# A nanobody against a bacterial plasmid stabilization protein

The surface this nanobody covers lies where the first β-strand of its target, a bacterial plasmid stabilization protein, meets a pair of helices. The strand offers backbone for hydrogen bonding, and beside it phenylalanines and an isoleucine form a hydrophobic patch. Glutamates and lysines line the rim, so a binder has to cover a greasy center while accommodating charges of both signs.

Target sequence: MLEIGFKPSFIKQFKQLEKDLRQEVEEKIELLKDKRNHATLKVHKLHGPLPGYWSFSVNYKTKIVFEQSGNEIVLLAIGNHDVYKN

Starting nanobody: EVQLLESGGGLVQPGGSLRLSCAASGFTFDVFHMSWVRQAPGKGPEWVSGISLDGGKIYYADSVKGRFTISRDNSKNTLYLQMNSLRAEDTAVYYCARIRTIYVTENAEIAYRGQGTLVTVSS

The two are predicted to dock like this:
Amino acid sequence: MLEIGFKPSFIKQFKQLEKDLRQEVEEKIELLKDKRNHATLKVHKLHGPLPGYWSFSVNYKTKIVFEQSGNEIVLLAIGNHDVYKN
Amino acid sequence: EVQLLESGGGLVQPGGSLRLSCAASGFTFDVFHMSWVRQAPGKGPEWVSGISLDGGKIYYADSVKGRFTISRDNSKNTLYLQMNSLRAEDTAVYYCARIRTIYVTENAEIAYRGQGTLVTVSS
């Protein structure tokens, strides 16, 4: 299973979410730990520019940006469609 | 390889103090919450304290509040536990542990722990 770490910015954004969305994010993070779920989560590399930046879908509105190295995933940001614009 | 190496344990009299250290390697230390867990002889593990990845949130078991202080130095990949006003019931092997979950709570899932360091509080 992959190891999930967090940046402080992710923790701050997570705590600002409504209760139902926080629960959904927690469920999707558990799924992310197993590479077999990555297709279902729509894991993909962002904008082709920088190694290690990736995204997965929490739901149709909400995505999470992460970086990965080896067996370690670090969650960076939560947002809607525009989370990876800047 | 994830490694957590505890040190600083020993024999101390009641009322005394010890400072435990945990050297972490093989993972990105500052993106994980950390905790101390202890296990007294013949007993199950007991959560002692937890600290958020940036040190901004800190929690203690009721049995150690006011006597123990958890801290971390992310520039040195090190977790600490300052133990003051030690009592006989604090005798245990103390383990540094990495938390798996986004929450820092007494029920937080533990991914890894070290070999432990023995603290004996005895007159």

Positions count from 1 along these sequences, not by Kabat or IMGT. In the starting design, CDR1 lies against the strand, with its Val31 hydrogen bonded, backbone to backbone, to target Phe6. Leu53 of CDR2 and Ile102 of CDR3 share the patch made by target Phe6, Phe10, Ile11 and Phe14. At the rim, binder Arg98 and Tyr112 meet target Glu3, and binder Tyr103 reaches target Glu26.

All structures here are predictions, and the designs are ranked by a computational score, not by experiment. Each variant is built on the best design so far and compared with it. In the close-ups, the old side chain is gray, the new one orange and the target's residues blue.

## Trial 1: R98F

Arg98, at the base of CDR3, forms a salt bridge with target Glu3. With phenylalanine in its place, the prediction gave no reliable pose, so there are no new contacts to read. The variant ranked below the starting design. An aromatic ring cannot replace arginine's charge, and losing that partner for the glutamate is the likely cost.

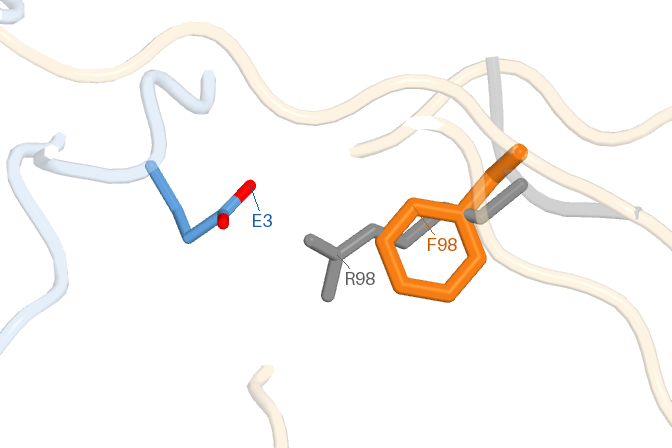
R98F with target Glu3, the variant laid onto the earlier design's pose. Throughout, dashed lines are the polar contacts of just the one model drawn; only those that persist from model to model count as bonds in the text.

## Trial 2: V31M and F32K

In CDR1, Val31 packs on target Gly5, Phe6, Lys7 and Val74, while its neighbor Phe32 rests on target Ile4, Gly5 and Glu72. The methionine and lysine version could not be placed with confidence, and it ranked worse. Long, flexible side chains may fit the strand less well than a compact valine and a flat ring, though either edit could be responsible.

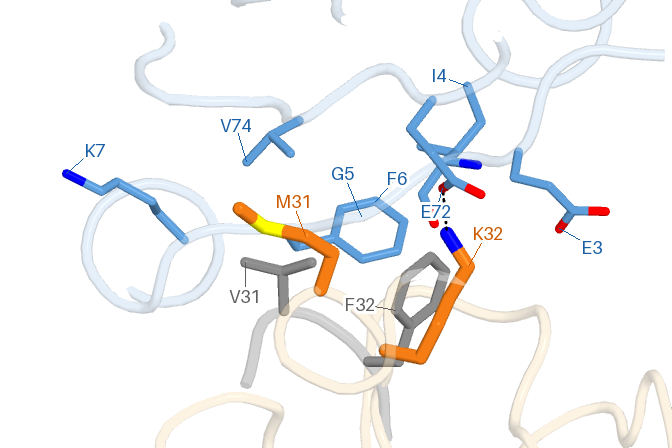
V31M and F32K with target Glu3, Ile4, Gly5, Phe6, Lys7, Glu72 and Val74.

## Trial 3: H33Y

His33 of CDR1 only grazes target Ile11. Tyrosine could in principle reach farther across the hydrophobic patch, but no dependable complex emerged, and the design ranked lower. So slight a contact does little to explain this. Perhaps the larger ring crowds the binder's neighboring loops.

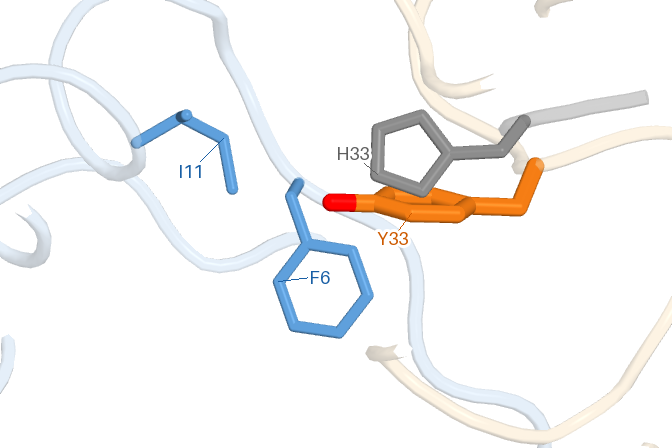
H33Y beside target Phe6 and Ile11.

## Trial 4: L53R and I102V

Binder Leu53 packs on target Phe6, Pro8 and Ile11, and binder Ile102 on target Phe6, Phe10, Ile11 and Phe14. Arginine and valine at these positions left the docking uncertain, and the variant ranked worse. One edit brings charge onto a nonpolar surface and the other shortens a packing side chain by a carbon. Either might leave the patch less well covered.

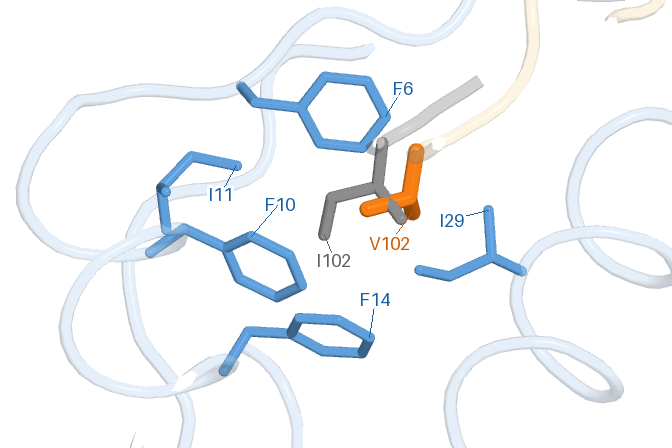
I102V among target Phe6, Phe10, Ile11, Phe14 and Ile29.

## Trial 5: L53M and R98N

This pair alters the CDR2 leucine lying over target Phe6, Pro8 and Ile11, along with the CDR3 arginine paired with target Glu3. Neither replacement could be assigned trustworthy contacts, and the starting design stayed ahead. Methionine preserves hydrophobic character, whereas asparagine is short and neutral. That makes the missing salt bridge a plausible cause, although this comparison cannot separate the edits.

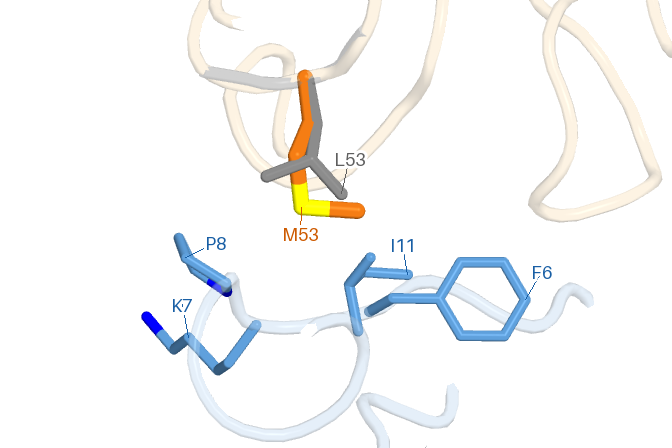
L53M laid onto the earlier design's pose, with target Phe6, Lys7, Pro8 and Ile11.

## Trial 6: F32T and Y112L

Binder Phe32 covers target Ile4, Gly5 and Glu72, and Tyr112, at the end of CDR3, packs on target Glu3 and hydrogen bonds to it. With threonine and leucine substituted, the nanobody found no convincing position and ranked lower. Both edits remove a broad ring from alongside the strand, and leucine also lacks tyrosine's hydroxyl. Any of these losses could contribute.

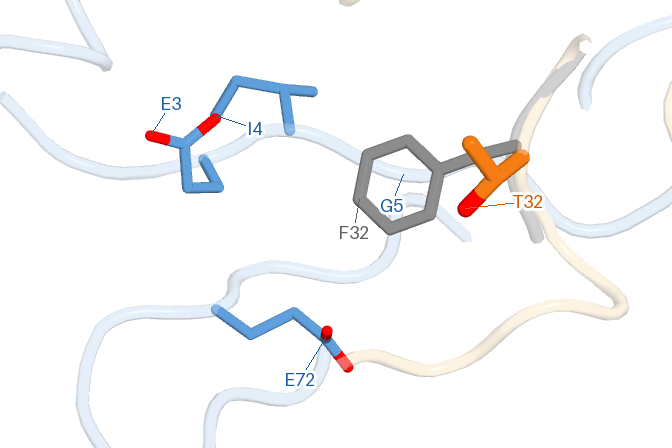
F32T overlaid on the earlier design's pose, with target Glu3, Ile4, Gly5 and Glu72.

## Trial 7: V31G and T101H

Val31 supplies both packing and CDR1's backbone hydrogen bond to target Phe6, a residue that Thr101 of CDR3 barely touches. The glycine and histidine variant had no well-defined interface and ranked worse. Glycine can still make a backbone bond, but it gives up side-chain packing and may loosen the loop. The bulkier histidine could have its own cost.

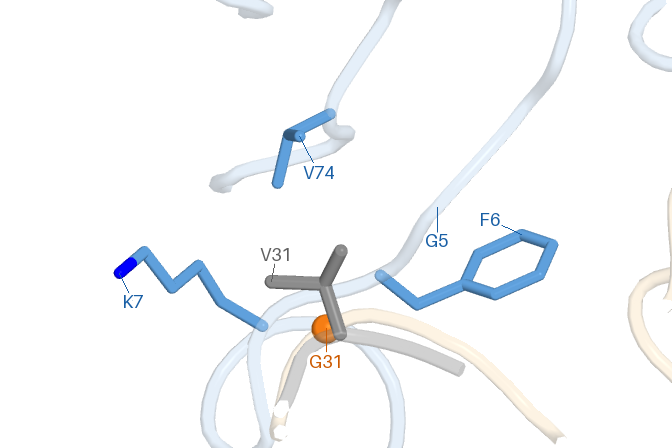
V31G against target Gly5, Phe6, Lys7 and Val74.

## Trial 8: I102M

Here binder Ile102, seated among target Phe6, Phe10, Ile11 and Phe14, changes alone. The prediction was too uncertain to show where methionine would pack, and the design ranked lower. Since both residues are hydrophobic and similar in volume, shape probably matters. An unbranched, mobile chain may settle less readily against these rings.

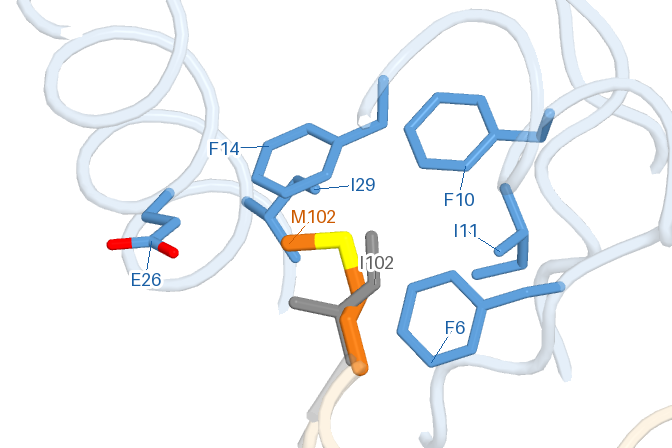
I102M with target Phe6, Phe10, Ile11, Phe14, Glu26 and Ile29.

## Trial 9: I102L and Y103K

In CDR3, Ile102 sits on the hydrophobic patch, while Tyr103 packs on target Phe14 and Glu26 and hydrogen bonds to the glutamate. Leucine and lysine yielded no credible pose, and the pair ranked worse. Lysine could in principle pair with target Glu26, but it cannot reproduce the packing of a ring. That may be the cost, although the leucine's effect is not isolated.

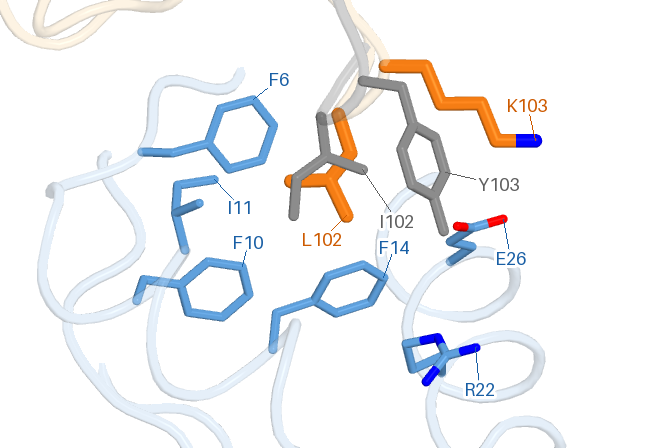
I102L and Y103K with target Phe6, Phe10, Ile11, Phe14, Arg22 and Glu26.

## Trial 10: D30E and I102T

Asp30 of CDR1 just brushes target Phe6, whereas binder Ile102 packs against that ring and its nonpolar neighbors. No reliable contacts emerged for glutamate or threonine, and the variant fell behind the start. Threonine keeps isoleucine's branching but is smaller and would bring a hydroxyl onto the patch. This seems more disruptive than lengthening a peripheral acid, though the two were tested only together.

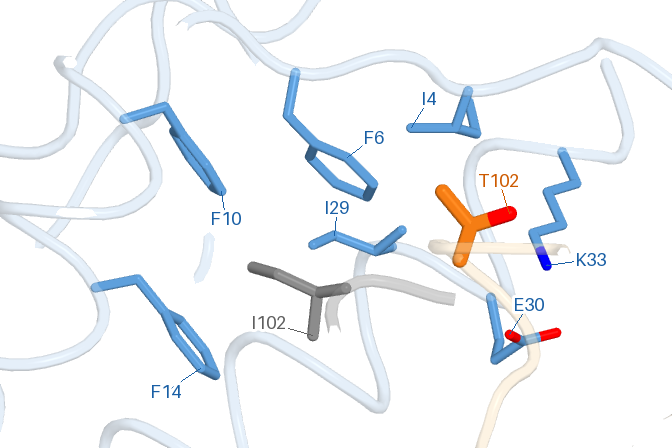
I102T laid onto the earlier design's pose, with target Ile4, Phe6, Phe10, Phe14, Ile29, Glu30 and Lys33.

## Trial 11: L53W and K57W

Both edits fall in CDR2, where Leu53 lies on target Phe6, Pro8 and Ile11, and binder Lys57 scarcely reaches target Lys15. With tryptophan at both sites, the binder's placement was unresolved and it ranked worse. The indole rings offer more hydrophobic surface, but one or both may be too bulky for the loop to sit close.

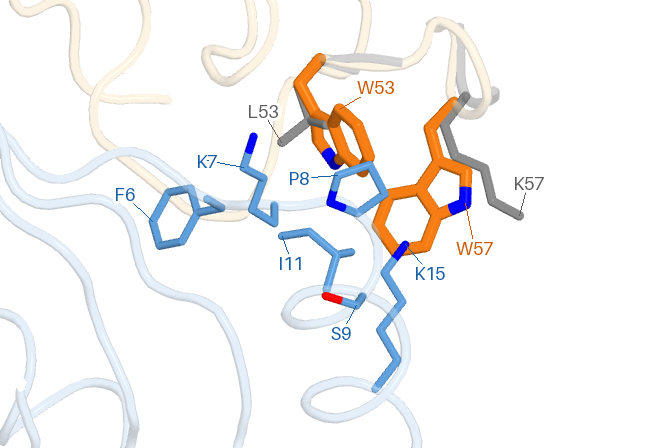
L53W and K57W on the earlier design's pose, with target Phe6, Lys7, Pro8, Ser9, Ile11 and Lys15.

## Trial 12: H33M

Binder His33, with its glancing contact to target Ile11, now becomes methionine. The prediction settled on no clear arrangement, and the variant ranked lower. As with tyrosine, the contacts offer little explanation. Histidine's compact, polar ring may help organize the binder's own loops in a way neither replacement does.

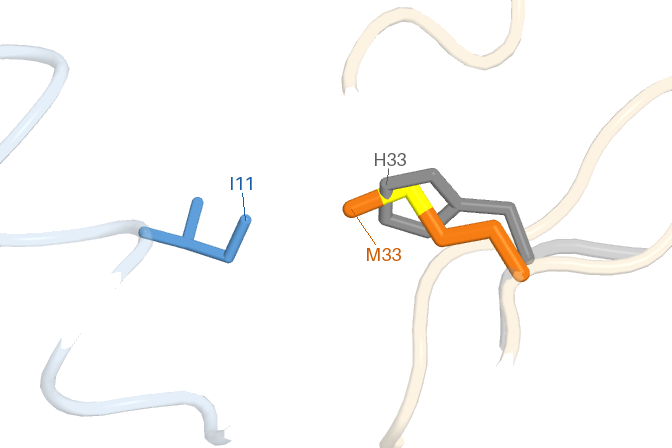
H33M next to target Ile11.

## Trial 13: L53D and T101E

Binder Leu53 packs on target Phe6, Pro8 and Ile11, while binder Thr101 lightly touches the same phenylalanine. Making both acidic gave no interpretable interface and a worse rank. Carboxylates are costly to strip of water, and this nonpolar patch offers little in return, so either substitution could account for the result.

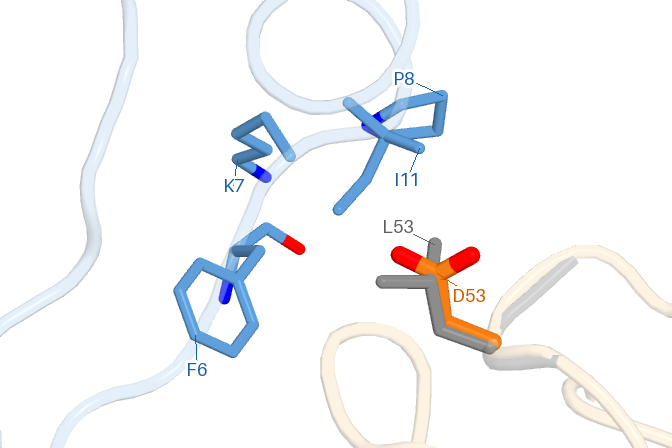
L53D superposed on the earlier design's pose, with target Phe6, Lys7, Pro8 and Ile11.

## Trial 14: I102L and A111G

Binder Ile102 contacts target Phe6, Phe10, Ile11 and Phe14, and Ala111, late in CDR3, barely touches target Glu3. The new leucine packs on target Phe6 and Phe14, while the glycine remains marginal. Elsewhere, binder His33 now packs on target Phe6, and binder Arg98 adds packing on target Glu3 and a salt bridge to target Glu72. Binder Thr28 loses its hydrogen bonding to that glutamate, and binder Val31 no longer packs on target Gly5.

This design ranked far better and became the running best. The scattered changes suggest that the nanobody has shifted slightly, perhaps because glycine frees CDR3 or because leucine seats differently. Neither edit can take the credit alone, and the same leucine was part of a lower-ranked design when paired with Y103K.

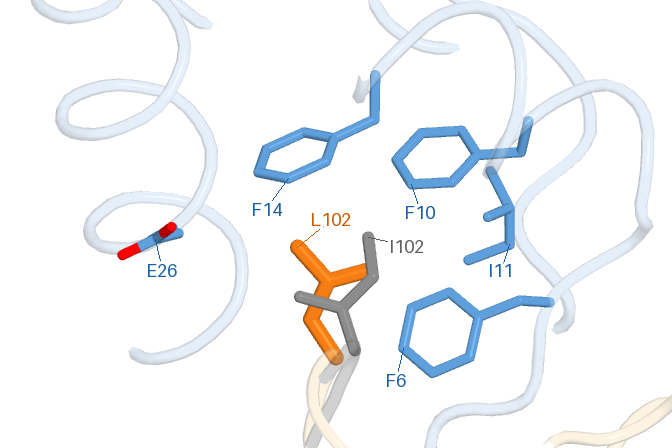
I102L with target Phe6, Phe10, Ile11, Phe14 and Glu26.

## Trial 15: L53W

In the new best design, binder Leu53 still rests on target Phe6, Pro8 and Ile11. Tryptophan, this time introduced alone, left the complex without a dependable pose and ranked far worse. The site probably suits a medium-sized aliphatic group, and a rigid indole may hold CDR2 away from the surface.

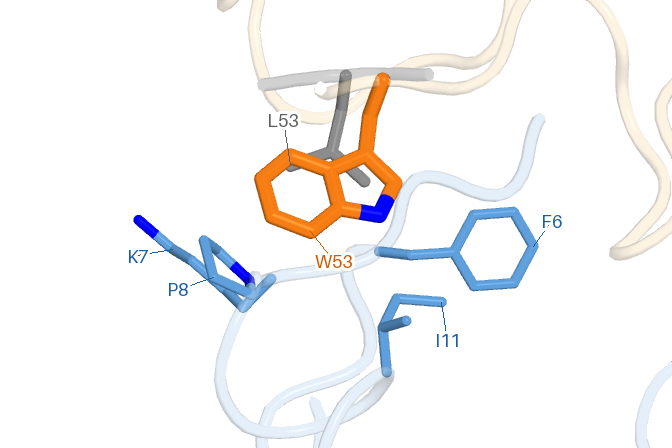
L53W beside target Phe6, Lys7, Pro8 and Ile11.

## Trial 16: R98N

Binder Arg98 now packs on target Glu3 and forms salt bridges with target Glu3 and Glu72. Its replacement by asparagine gave no contacts that could be trusted, and the variant ranked far below the running best. Together with the phenylalanine result, this suggests that the acidic rim calls for reach and positive charge, which a short polar amide cannot supply.

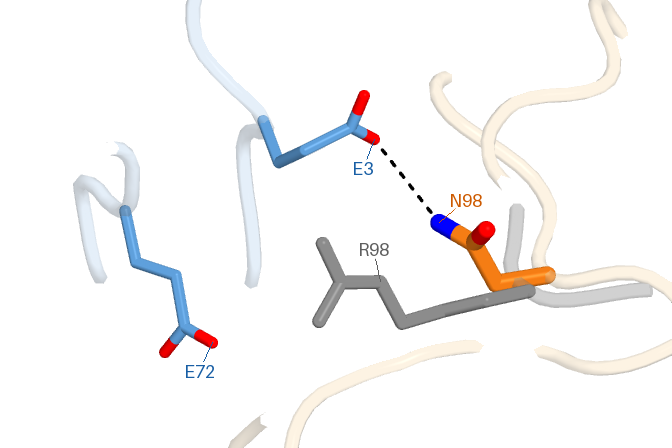
R98N with target Glu3 and Glu72.

## Trial 17: K57E

In the running best, Lys57 of CDR2 lies close to target Lys15, putting positive charges side by side. Glutamate forms a salt bridge with that lysine, while elsewhere binder Arg100 loses a backbone hydrogen bond to target Lys33. The variant ranked better and took the lead. Turning repulsion into attraction is the likely reason, apparently outweighing the lost bond.

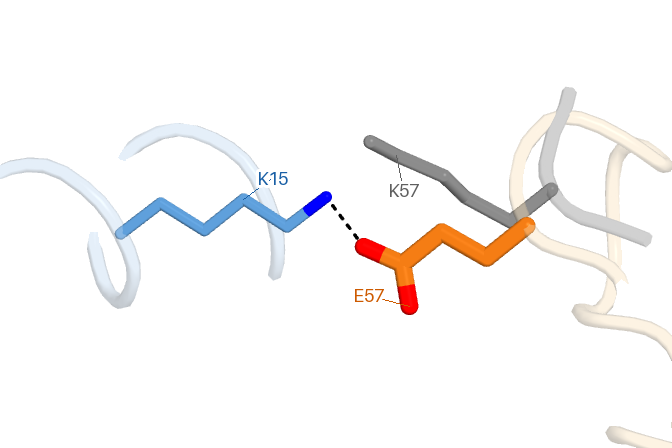
K57E next to target Lys15.

## Trial 18: R100P

Arg100 of CDR3 packs on target Met1, Glu3 and Lys33, forming a salt bridge with the glutamate but sitting near the lysine's like charge. Proline only grazes target Ile4 and Lys33. Binder Thr28 regains its hydrogen bonding to target Glu72, and binder Val31 its packing on target Gly5. However, target Glu72 loses its packing with binder Phe32 and its salt bridge with binder Arg98, and binder His33 stops packing on target Phe6.

The design ranked far worse. Arginine's packing and salt bridge were probably worth more than relief from the repulsion, and proline's constrained backbone may also have reshaped CDR3.

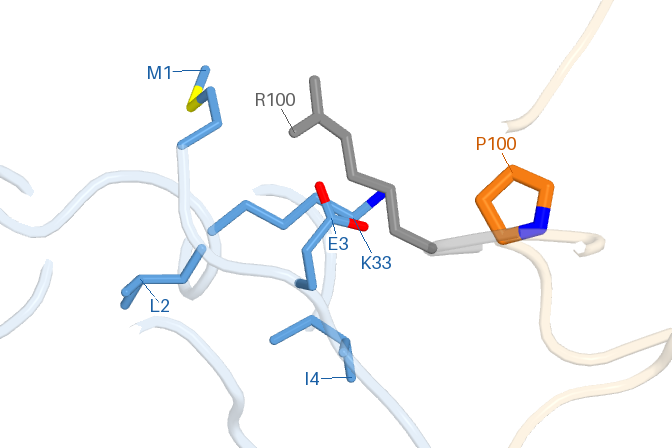
R100P with target Met1, Leu2, Glu3, Ile4 and Lys33.

## Trial 19: L102K and G111I

Binder Leu102 packs on target Phe6 and Phe14, and binder Gly111 hardly touches target Glu3. With lysine and isoleucine there, no convincing complex was predicted, and the variant ranked far worse. Lysine would carry a charge onto the aromatic patch, while isoleucine adds bulk and restricts the backbone near the loop's base. Either could upset the seating of CDR3.

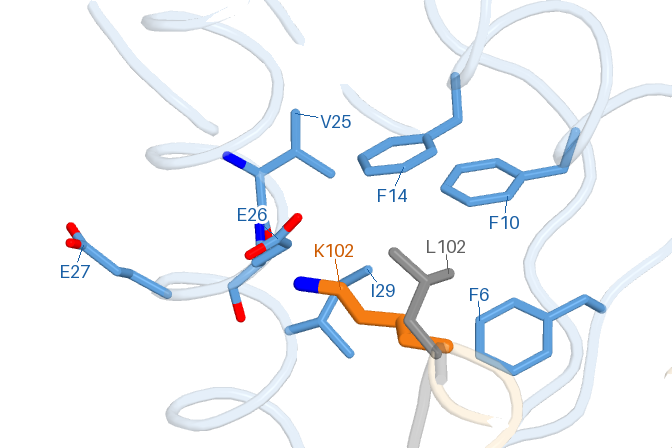
L102K laid onto the earlier design's pose, with target Phe6, Phe10, Phe14, Val25, Glu26, Glu27 and Ile29.

## The best design and what this target wants

The best design overall is that of trial 17, carrying K57E, I102L and A111G. It ranked far above the start, though its interface is predicted with only moderate confidence and whether it binds is unknown.

Final nanobody: EVQLLESGGGLVQPGGSLRLSCAASGFTFDVFHMSWVRQAPGKGPEWVSGISLDGGEIYYADSVKGRFTISRDNSKNTLYLQMNSLRAEDTAVYYCARIRTLYVTENAEIGYRGQGTLVTVSS

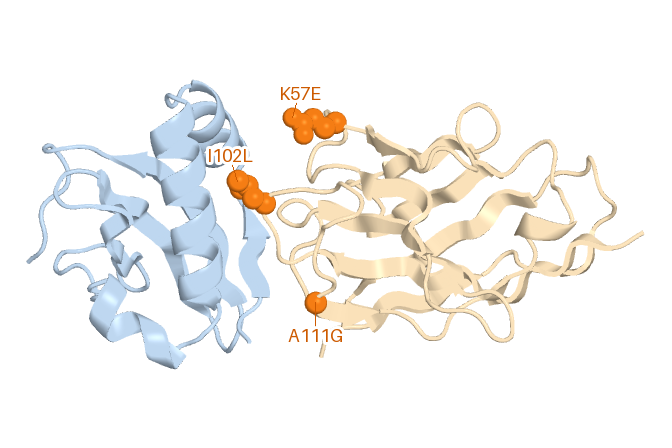
The whole final complex, with the target pale blue, the binder pale orange and the side chains that differ from the start as orange spheres.

At the center, the predictions favor medium-sized, branched hydrophobic side chains: binder Leu53 over target Phe6, Pro8 and Ile11, and binder Leu102 against target Phe6 and Phe14. The latter ranked well in company with glycine at binder position 111, so the two are best kept together. Along the strand, the leading design retains CDR1's compact Val31, with its backbone hydrogen bond, and the rings of its Phe32 and His33.

At the rim, the predictions favor complementary charge. Binder Arg98 and Arg100 meet target Glu3, the former also reaching target Glu72, and binder Glu57 pairs with target Lys15. Binder Tyr103 and Tyr112 lie against target Glu26 and Glu3 respectively, though neither was changed alone.

The changes to avoid in the binder are tryptophan at 53, methionine at 102, tyrosine or methionine at 33, a neutral residue at 98 and proline at 100. The paired edits also argue, less directly, against placing charged or polar groups on the hydrophobic patch. Charge ranked best at the edge of the site, where an opposite charge on the target could meet it.